A minibinder against the septum site-determining protein MinD

The site considered here on MinD, an ATPase that helps bacteria position cell division, poses a problem of mixed chemistry. Helices, loops and a stretch of strand set prolines and aliphatic side chains beside charged groups, amides and exposed backbone. A binder has to fit this uneven surface while making up for the water it strips from any polar group.

The target sequence is: MKEVIVVASGKGGVGKTFFTANMGAKLAQKGFSVVLIDLNIGLRSLDIYLGMENRVVYDISDVTSGTCRLKQALIKDRRLNKLYLMSAPQNKSKADISPEQLTELCNELKETFDYIIIDAPSGLEKGFTLAATPADKAVIITVPEYAAIRDADMLDQVLDGMGIENKSVVVNKIMPELYGKGIVPDPLEISDSLRSPISGLIPYDLNINISANMGVPIVLAKGNYIEKNISNIVESIIR

The starting binder, of 69 residues, is: SLLEEAKKNPKSFVGRYLQSFMDVVKSMLGLSNDFKRSIFLHIADGVSDDSEDQRQKKELVRAYAETFR

The two are predicted to dock like this:
């Protein structure tokens, strides 16, 4: 089945783009054809996480405006044969993409790709709702902070109002030593607070930041416990 | 045991709590046993002894944490 998955967060800095890059890389490792779409307009970042920043010629706005053909904006990963990127425009003034244009683009991409994964801009505003428009499924990235969990619940409610029923939550930056002290919500409290199921917990780990700066998805590293964890999370999401 | 009682009576406090608990456990399958154990032991340490429901919650969480040795 061909699916459009939006990856969203209520706040910046929670690891949304890290998760998007690694989910795409993991699915490509499993033999699926995957395109990642960066909709962080003006704040292009997926290209950096994939080590492709010097290879971006055409972006999604060039496709929707008719400046280039769809295939010219697809950047193939050199390490993973079935992984592609469509990058965000760097100039916000030229990035007036309509929901209808994005939906048509995703429908065309479904002819070639098993998974289309959209990295939504953070927050609940126009950029997020645009990014979510074509989605069949949503993944909400959050962290174990009371305010962040409240924002994730609000994001979930907006997705419900858009008719996106298949949603799951990934909670990043887990530090067990903070639980039981009234400082942060623990995973059981988070599960009880949210209407959508938790599909994964990701430990706080400095190697996640290192992988992002090196432009190498951490799932490509053998013997890494984070790779095994992300693999199980991805399997839960796509079930 | 509390797990057996919860399975027999899913509408009880312990039964409803077990469902949420098992949902979280499924989300952790890729994590090491030491990490899972640390999560649940810290949670259990923060549960009060103020009511029978809270005592049952604490016992359930501790018992489950011990399965990750």
């Amino acid at each position: 089945m061909k699916e459009v998955i939006v990856v969203a967060s209520g706040k910046g800095g929670v690891g949304k783009t890290f998760f998007t890059a690694n989910m795409g890389a993991k699915l490509a490792q499993k033999g699926f054809s995957v395109v990642l779409i960066d909709l962080n307009i003006g704040l292009r970042s997926l290209d950096i996480y994939l080590g492709m920043e010097n290879r971006v010629v055409y972006d999604i706005s060039d496709v929707t405006s008719g400046t280039c053909r769809l295939k010219q904006a697809l950047i193939k990963d050199r390490r993973l044969n079935k992984l592609y990127l469509m990058s965000a425009p760097q100039n916000k003034s030229k990035a007036d993409i309509s929901p209808e244009q994005l939906t048509e683009l995703c429908n065309e991409l479904k002819e070639t790709f098993d998974y289309i994964i959209i990295d939504a801009p953070s927050g609940l505003e126009k950029g997020f709702t645009l990014a979510a428009t074509p989605a069949d499924k949503a993944v909400i990235i959050t962290v174990p902070e009371y305010a962040a969990i409240r924002d994730a619940d609000m994001l979930d409610q907006v997705l419900d109002g858009m008719g996106i029923e298949n949603k799951s939550v990934v909670v990043n930056k887990i530090m067990p030593e903070l639980y039981g002290k009234g400082i942060v919500p623990d995973p059981l409290e988070i599960s009880d607070s949210l209407r959508s199921p938790i599909s994964g917990l990701i430990p706080y780990d400095l190697n996640i930041n290192i992988s992002a700066n090196m432009g190498v998805p951490i799932v490509l590293a053998k013997g890494n416990y984070i790779e095994k964890n992300i693999s199980n999370i991805v399997e839960s999401i796509i079930r | 045991s509390l797990l057996e009682e919860a399975k027999k009576n899913p509408k009880s406090f312990v039964g409803r709590y077990l469902q949420s608990f098992m949902d979280v456990v499924k989300s952790m399958l890729g994590l090491s046993n030491d990490f899972k154990r640390s999560i649940f032991l810290h949670i259990a340490d923060g549960v009060s002894d103020d009511s029978e429901d809270q005592r049952q919650k604490k016992e359930l969480v501790r018992a489950y944490a011990e399965t990750f040795r």

All structures and binding effects described here are computed predictions, not measurements.

In the starting complex, binder helix 2 lies along target Pro187, Leu188, Asp192 and the segment from Ile198 to Leu201. Leu31, in the binder loop that follows, meets target Pro203 and Asn229, and binder helix 3 covers the patch around target Pro176. Throughout, residues numbered up to 69 are the binder's and all higher numbers are the target's. Each mutant is made from the running best and compared with it.

(1) M28Y with L31A reduces predicted binding. In the starting design, Met28 rests on target Leu201, and Leu31 on Pro203 and Asn229. The mutant cannot be placed reliably, so its contacts are unknown. A rigid phenol may crowd the first position, or a methyl group may underfill the second.

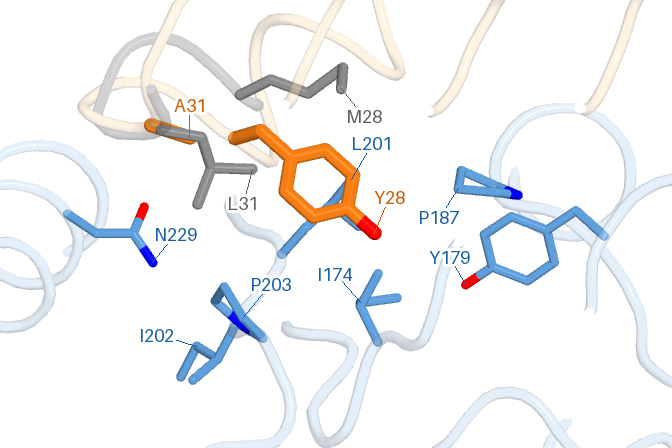
M28Y and L31A overlaid on the earlier design's pose near target Leu201, Pro203 and Asn229, with old side chains gray, new ones orange and target residues blue. These views use one predicted model apiece and draw its polar contacts as dashes; the text follows the consensus of the predictions, so the two can differ.

(2) The mutant carrying Y17R and H42E ranks lower than the starting design. Tyr17 originally lies against target Leu188, and His42 against Pro176, Glu177 and Tyr179. No dependable arrangement emerges for the mutant. Arginine may cover the leucine poorly, and glutamate could be repelled by Glu177.

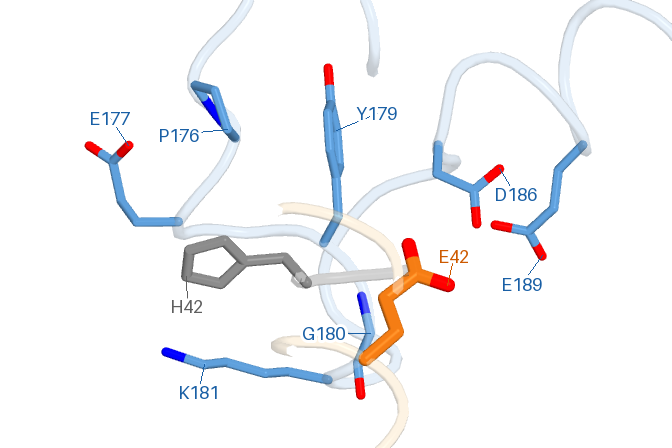
H42E superimposed on the earlier pose, beside target Pro176, Glu177 and Tyr179.

(3) With F35R and I39L, predicted binding is reduced. The original helix 3 residues share target Pro176, with Phe35 also reaching Ile174 and Pro203, and Ile39 reaching Tyr179 and Pro187. The new geometry is uncertain. A charge on this nonpolar patch seems the likelier cost, although leucine's different branching may contribute.

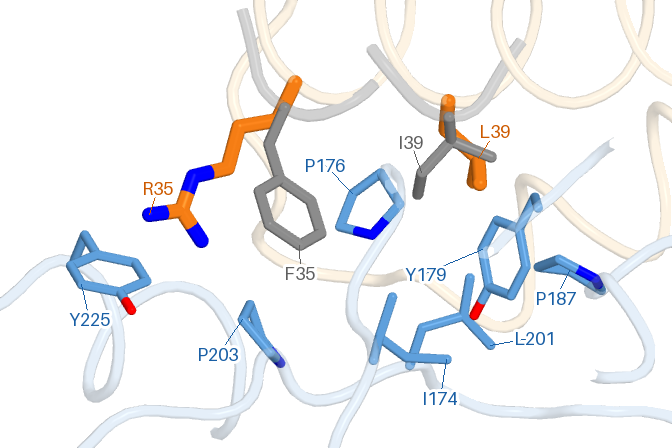
F35R and I39L laid onto the earlier pose, among target Ile174, Pro176, Pro187 and Pro203.

(4) S20K together with S27A improves predicted binding. On helix 2, Ser20 hydrogen-bonds to target Asp192, whereas Lys20 lies against that residue and offers an opposite charge. Ala27 keeps the serine's contacts with Ile198, Ser199 and Gly200, with no hydroxyl to desolvate. Either effect could explain the gain, and both replacements pass into the running best.

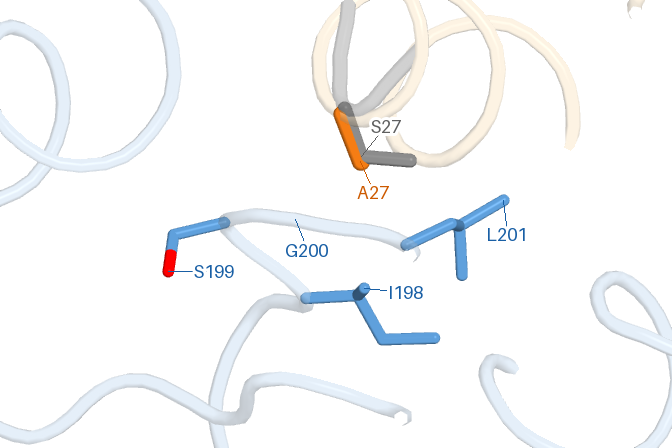
S27A beside target Ile198, Ser199, Gly200 and Leu201.

(5) Combining A27I and I39R gives a mutant that ranks far lower. Ala27 sits close to the target segment from Ile198 to Gly200, where a branched side chain might fit awkwardly. Arginine at 39 would bring a charge to the rings of Pro176, Tyr179 and Pro187. Without a trustworthy model of the complex, both explanations remain conjecture.

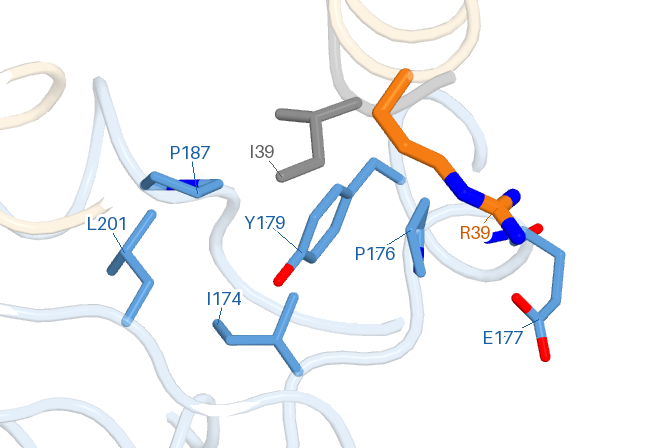
I39R overlaid on the earlier pose, with target Pro176, Tyr179 and Pro187.

(6) On introducing A27M and V61L, predicted binding is greatly improved. Met27 lies against target Ile198 and Leu201, and its backbone forms a hydrogen bond with that of Leu201, which Ala27 lacked. Binder Leu29 gains contact with Asn232, while Lys20 loses its contact with Asp192. Position 61, on helix 4, only grazes Leu188 before and after, so methionine is the more plausible cause, though it is not tested alone. Both replacements are carried forward.

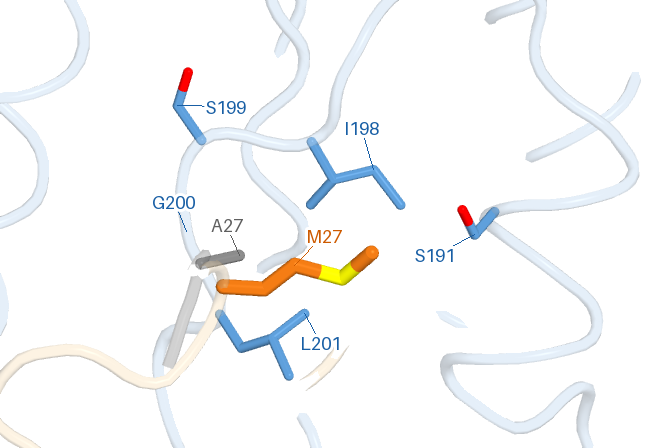
A27M with target Ser191 and the segment from Ile198 to Leu201.

(7) L31F paired with F35P sharply reduces predicted binding. Leu31 and Phe35 both touch target Pro203 in the running best, but the mutant has no well-defined placement. Proline removes the aromatic ring and, lacking a backbone NH, may disturb helix 3. The added bulk at loop position 31 could also be a burden.

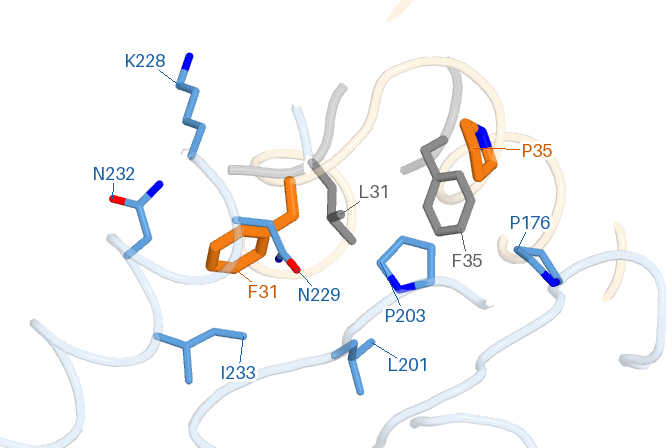
L31F and F35P set onto the earlier pose, near target Pro176, Pro203 and Asn229.

(8) The M27F and I43H mutant ranks far below the running best. It alters both the methionine on target Ile198 and Leu201 and the helix 3 isoleucine on Tyr179, Asp186 and Leu188. Its own contacts cannot be assigned with confidence. Flat, rigid rings may be unable to follow surfaces that the aliphatic chains fit.

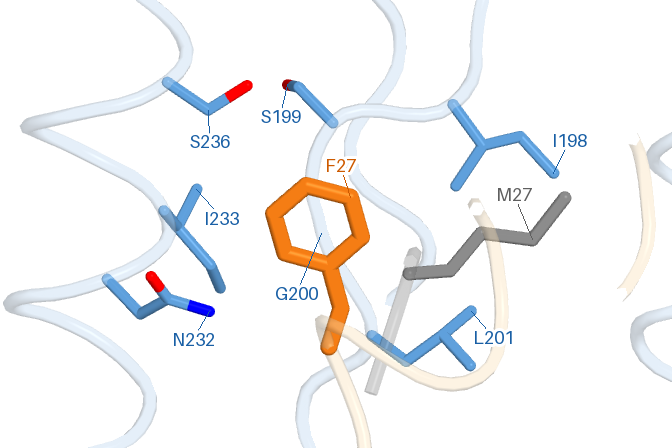
M27F with target Ile198, Leu201, Asn232 and Ile233.

(9) When L29K accompanies L31A, predicted binding is much reduced. Leu29 touches target Asn232 and hydrogen-bonds through its backbone to Asn229, but Lys29 makes no lasting contact. Ala31 gives up Pro203 and only brushes Asn229. The binder loop appears to lose its hold at two points, and a contact gained between Ser38 and target Pro176 does not compensate.

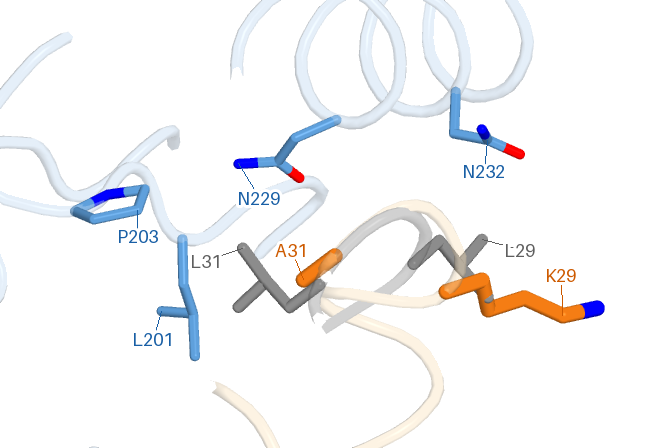
L29K and L31A facing target Pro203, Asn229 and Asn232.

(10) M27S with H42E ranks far lower. Serine is probably too short to match methionine's coverage of target Ile198 and Leu201, and glutamate again puts an acid at a position next to Glu177. The modelled complex is too uncertain to show which matters more.

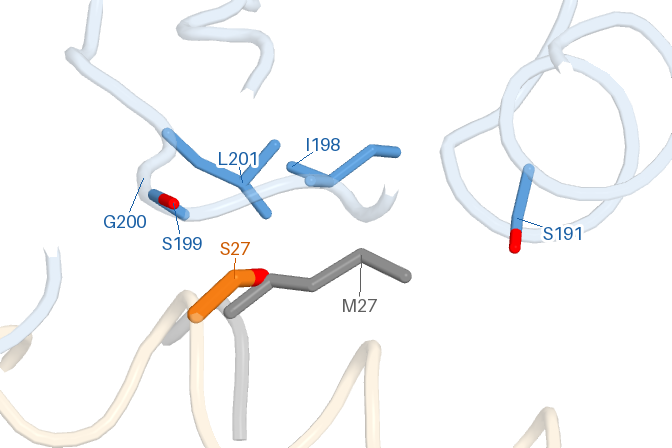
M27S alongside target Ser191, Ile198 and Leu201.

(11) After the replacements M27I and L31M, predicted binding is reduced. Ile27 retains the contacts with target Ile198 and Leu201, including the backbone hydrogen bond. Met31 keeps Pro203 but trades Asn229 for Leu201. With so much preserved, the contacts do not clearly explain the decline, which may reflect a poorer fit at either position.

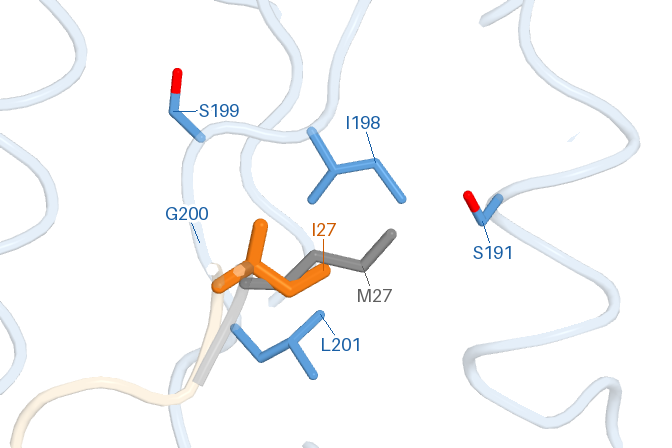
M27I next to target Ile198, Gly200 and Leu201.

(12) The single replacement L29S improves predicted binding. Leu29 touches target Asn232 while its backbone bonds to Asn229. Ser29 stays against Asn232 and hydrogen-bonds to it through both backbone and hydroxyl, suggesting that a small polar group suits this amide better than a hydrocarbon does. On helix 3, Ser38 gains contact with Pro176 and Ile43 loses Tyr179. This mutant becomes the running best.

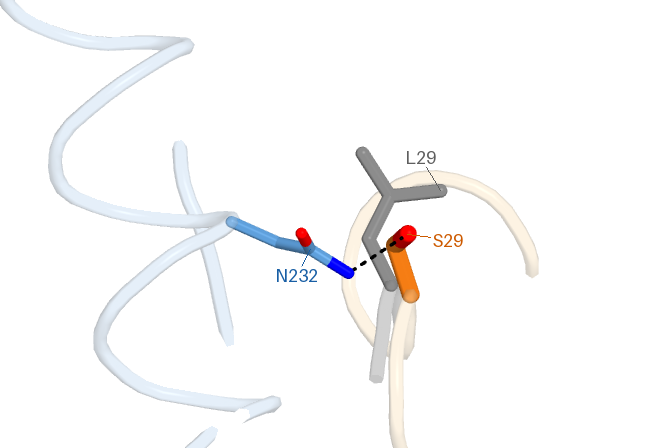
L29S and target Asn232.

(13) With F35D and H42E, the mutant ranks much lower. One carboxylate replaces the ring that covers target Ile174, Pro176 and Pro203, and another replaces the histidine beside Glu177. Desolvation and repulsion are reasonable suspects, but no reliable bound structure is available to check them.

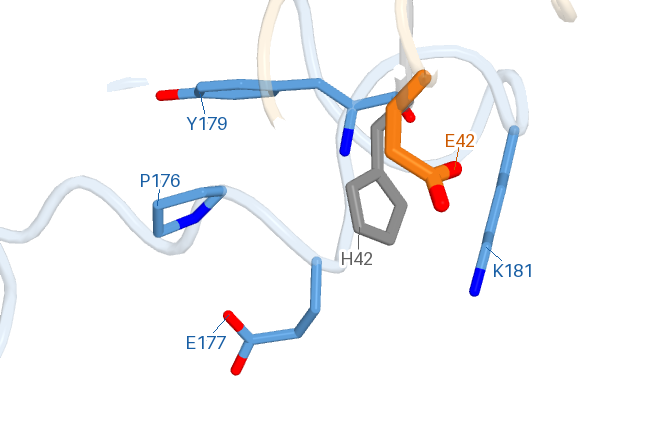
H42E near target Pro176, Glu177, Tyr179 and Lys181.

(14) F35D alone greatly reduces predicted binding. Of the three target residues under Phe35, aspartate retains only a glancing contact with Pro203. Elsewhere, Met27 loses Gly200 and Ser29 loses its side-chain bond to Asn232, while Lys20 gains Leu188 and Met28 gains Pro187. This replacement therefore suffices for a large loss without H42E, probably because a short, charged group cannot cover the nonpolar patch.

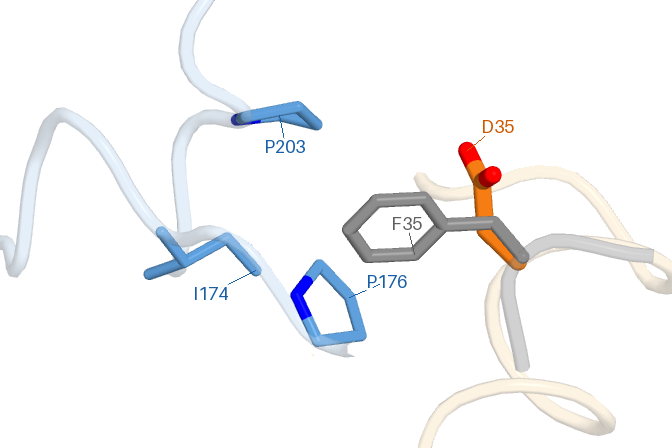
F35D opposite target Ile174, Pro176 and Pro203.

(15) G30I combined with H42F ranks far lower. Gly30 only skims target Tyr225, Lys228 and Asn232, whereas Ile30 settles against Lys228 and Asn229. However, Ser29 loses its backbone bond and packing with Asn232, and Ser38 leaves Pro176. Phe42 keeps the histidine's partners. The loop may need glycine's conformational freedom, though a cost from losing histidine's polarity cannot be excluded.

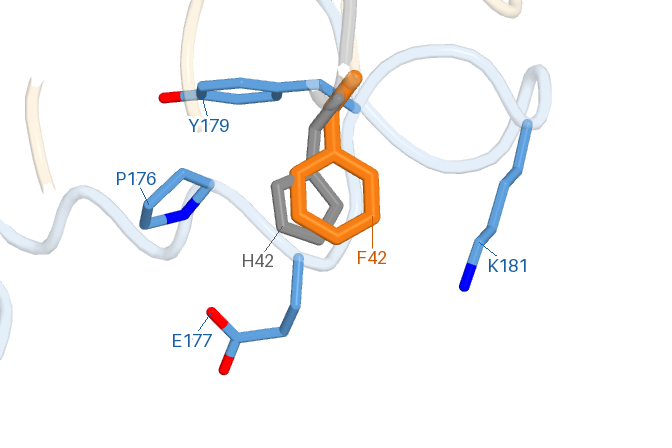
H42F with target Pro176, Glu177 and Tyr179.

(16) For M27N, predicted binding is strongly reduced. Asn27 keeps the backbone bond to target Leu201 and adds a hydrogen bond to the backbone of Ile198, but its packing shifts from Ile198, Gly200 and Leu201 to Ile198 and Ser199. Leu31 also loses Tyr225, amid other gains and losses. An extra hydrogen bond apparently does not repay the loss of methionine's nonpolar surface and the cost of desolvating an amide.

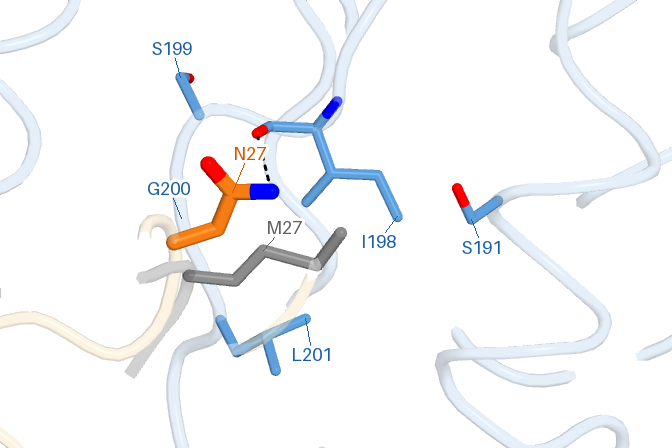
M27N beside target Ile198, Ser199 and Leu201.

(17) L31W ranks lower than the running best. Tryptophan keeps target Pro203 and Asn229, gives up Tyr225, reaches Ile174, Leu201 and Ile202, and hydrogen-bonds to the Leu201 backbone. Meanwhile Phe35 exchanges Ile174 for Tyr225, Ile39 loses Pro187, and the Ser29 backbone switches from Asn232 to Asn229. The large indole seems to win its contacts at its neighbours' expense.

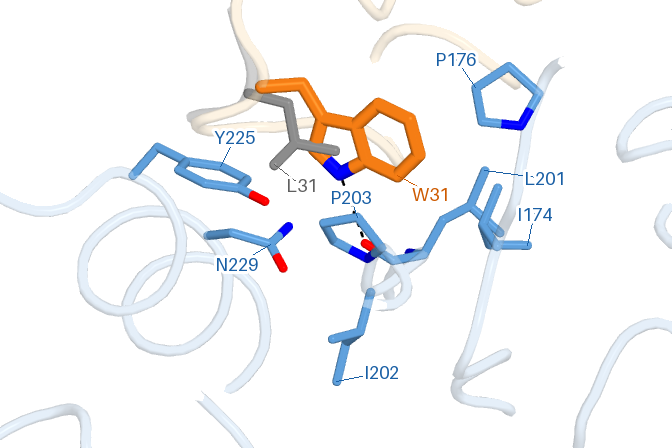
L31W among target Ile174, Leu201, Ile202, Pro203 and Asn229.

The best design overall is mutant 12, which carries S20K, S27M, L29S and V61L relative to the start. It ranks far higher than the starting design, and its interface is predicted with confidence.

Its sequence is: SLLEEAKKNPKSFVGRYLQKFMDVVKMMSGLSNDFKRSIFLHIADGVSDDSEDQRQKKELLRAYAETFR

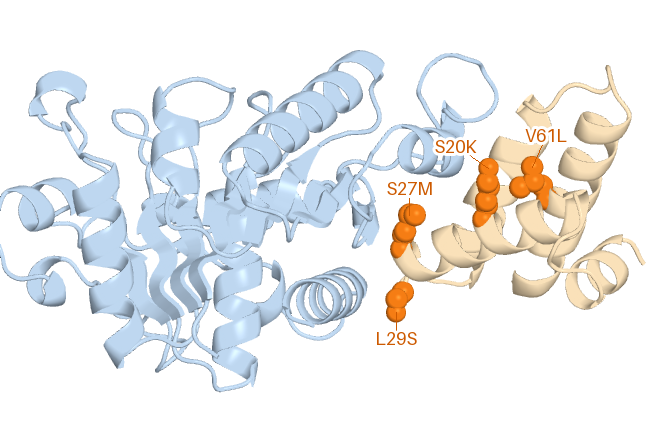
The whole final complex, with the target pale blue, the binder pale orange and side chains that differ from the start as orange spheres.

Against this site, the predictions favor closely fitted nonpolar side chains bordered by polar partners. The clearest preferences are for flexible methionine at binder position 27, against target Ile198 and Leu201, for phenylalanine at 35, over Ile174, Pro176 and Pro203, and for serine at 29, hydrogen-bonded to Asn232. Position 31 does best with medium-sized leucine on Pro203.

Support for Met28, Gly30, Ile39, His42 and Ile43 comes only from paired replacements. The same holds for Lys20, which forms a salt bridge with target Asp192 in the final model. Binder Phe21 and Val24 cover Leu188 but are never varied.

The predictions disfavor charge on the proline-rich patch, short polar groups in place of Met27, extra bulk in the binder loop and, less certainly, an acid beside target Glu177. An added contact or hydrogen bond is not expected to help if it displaces packing that already fits.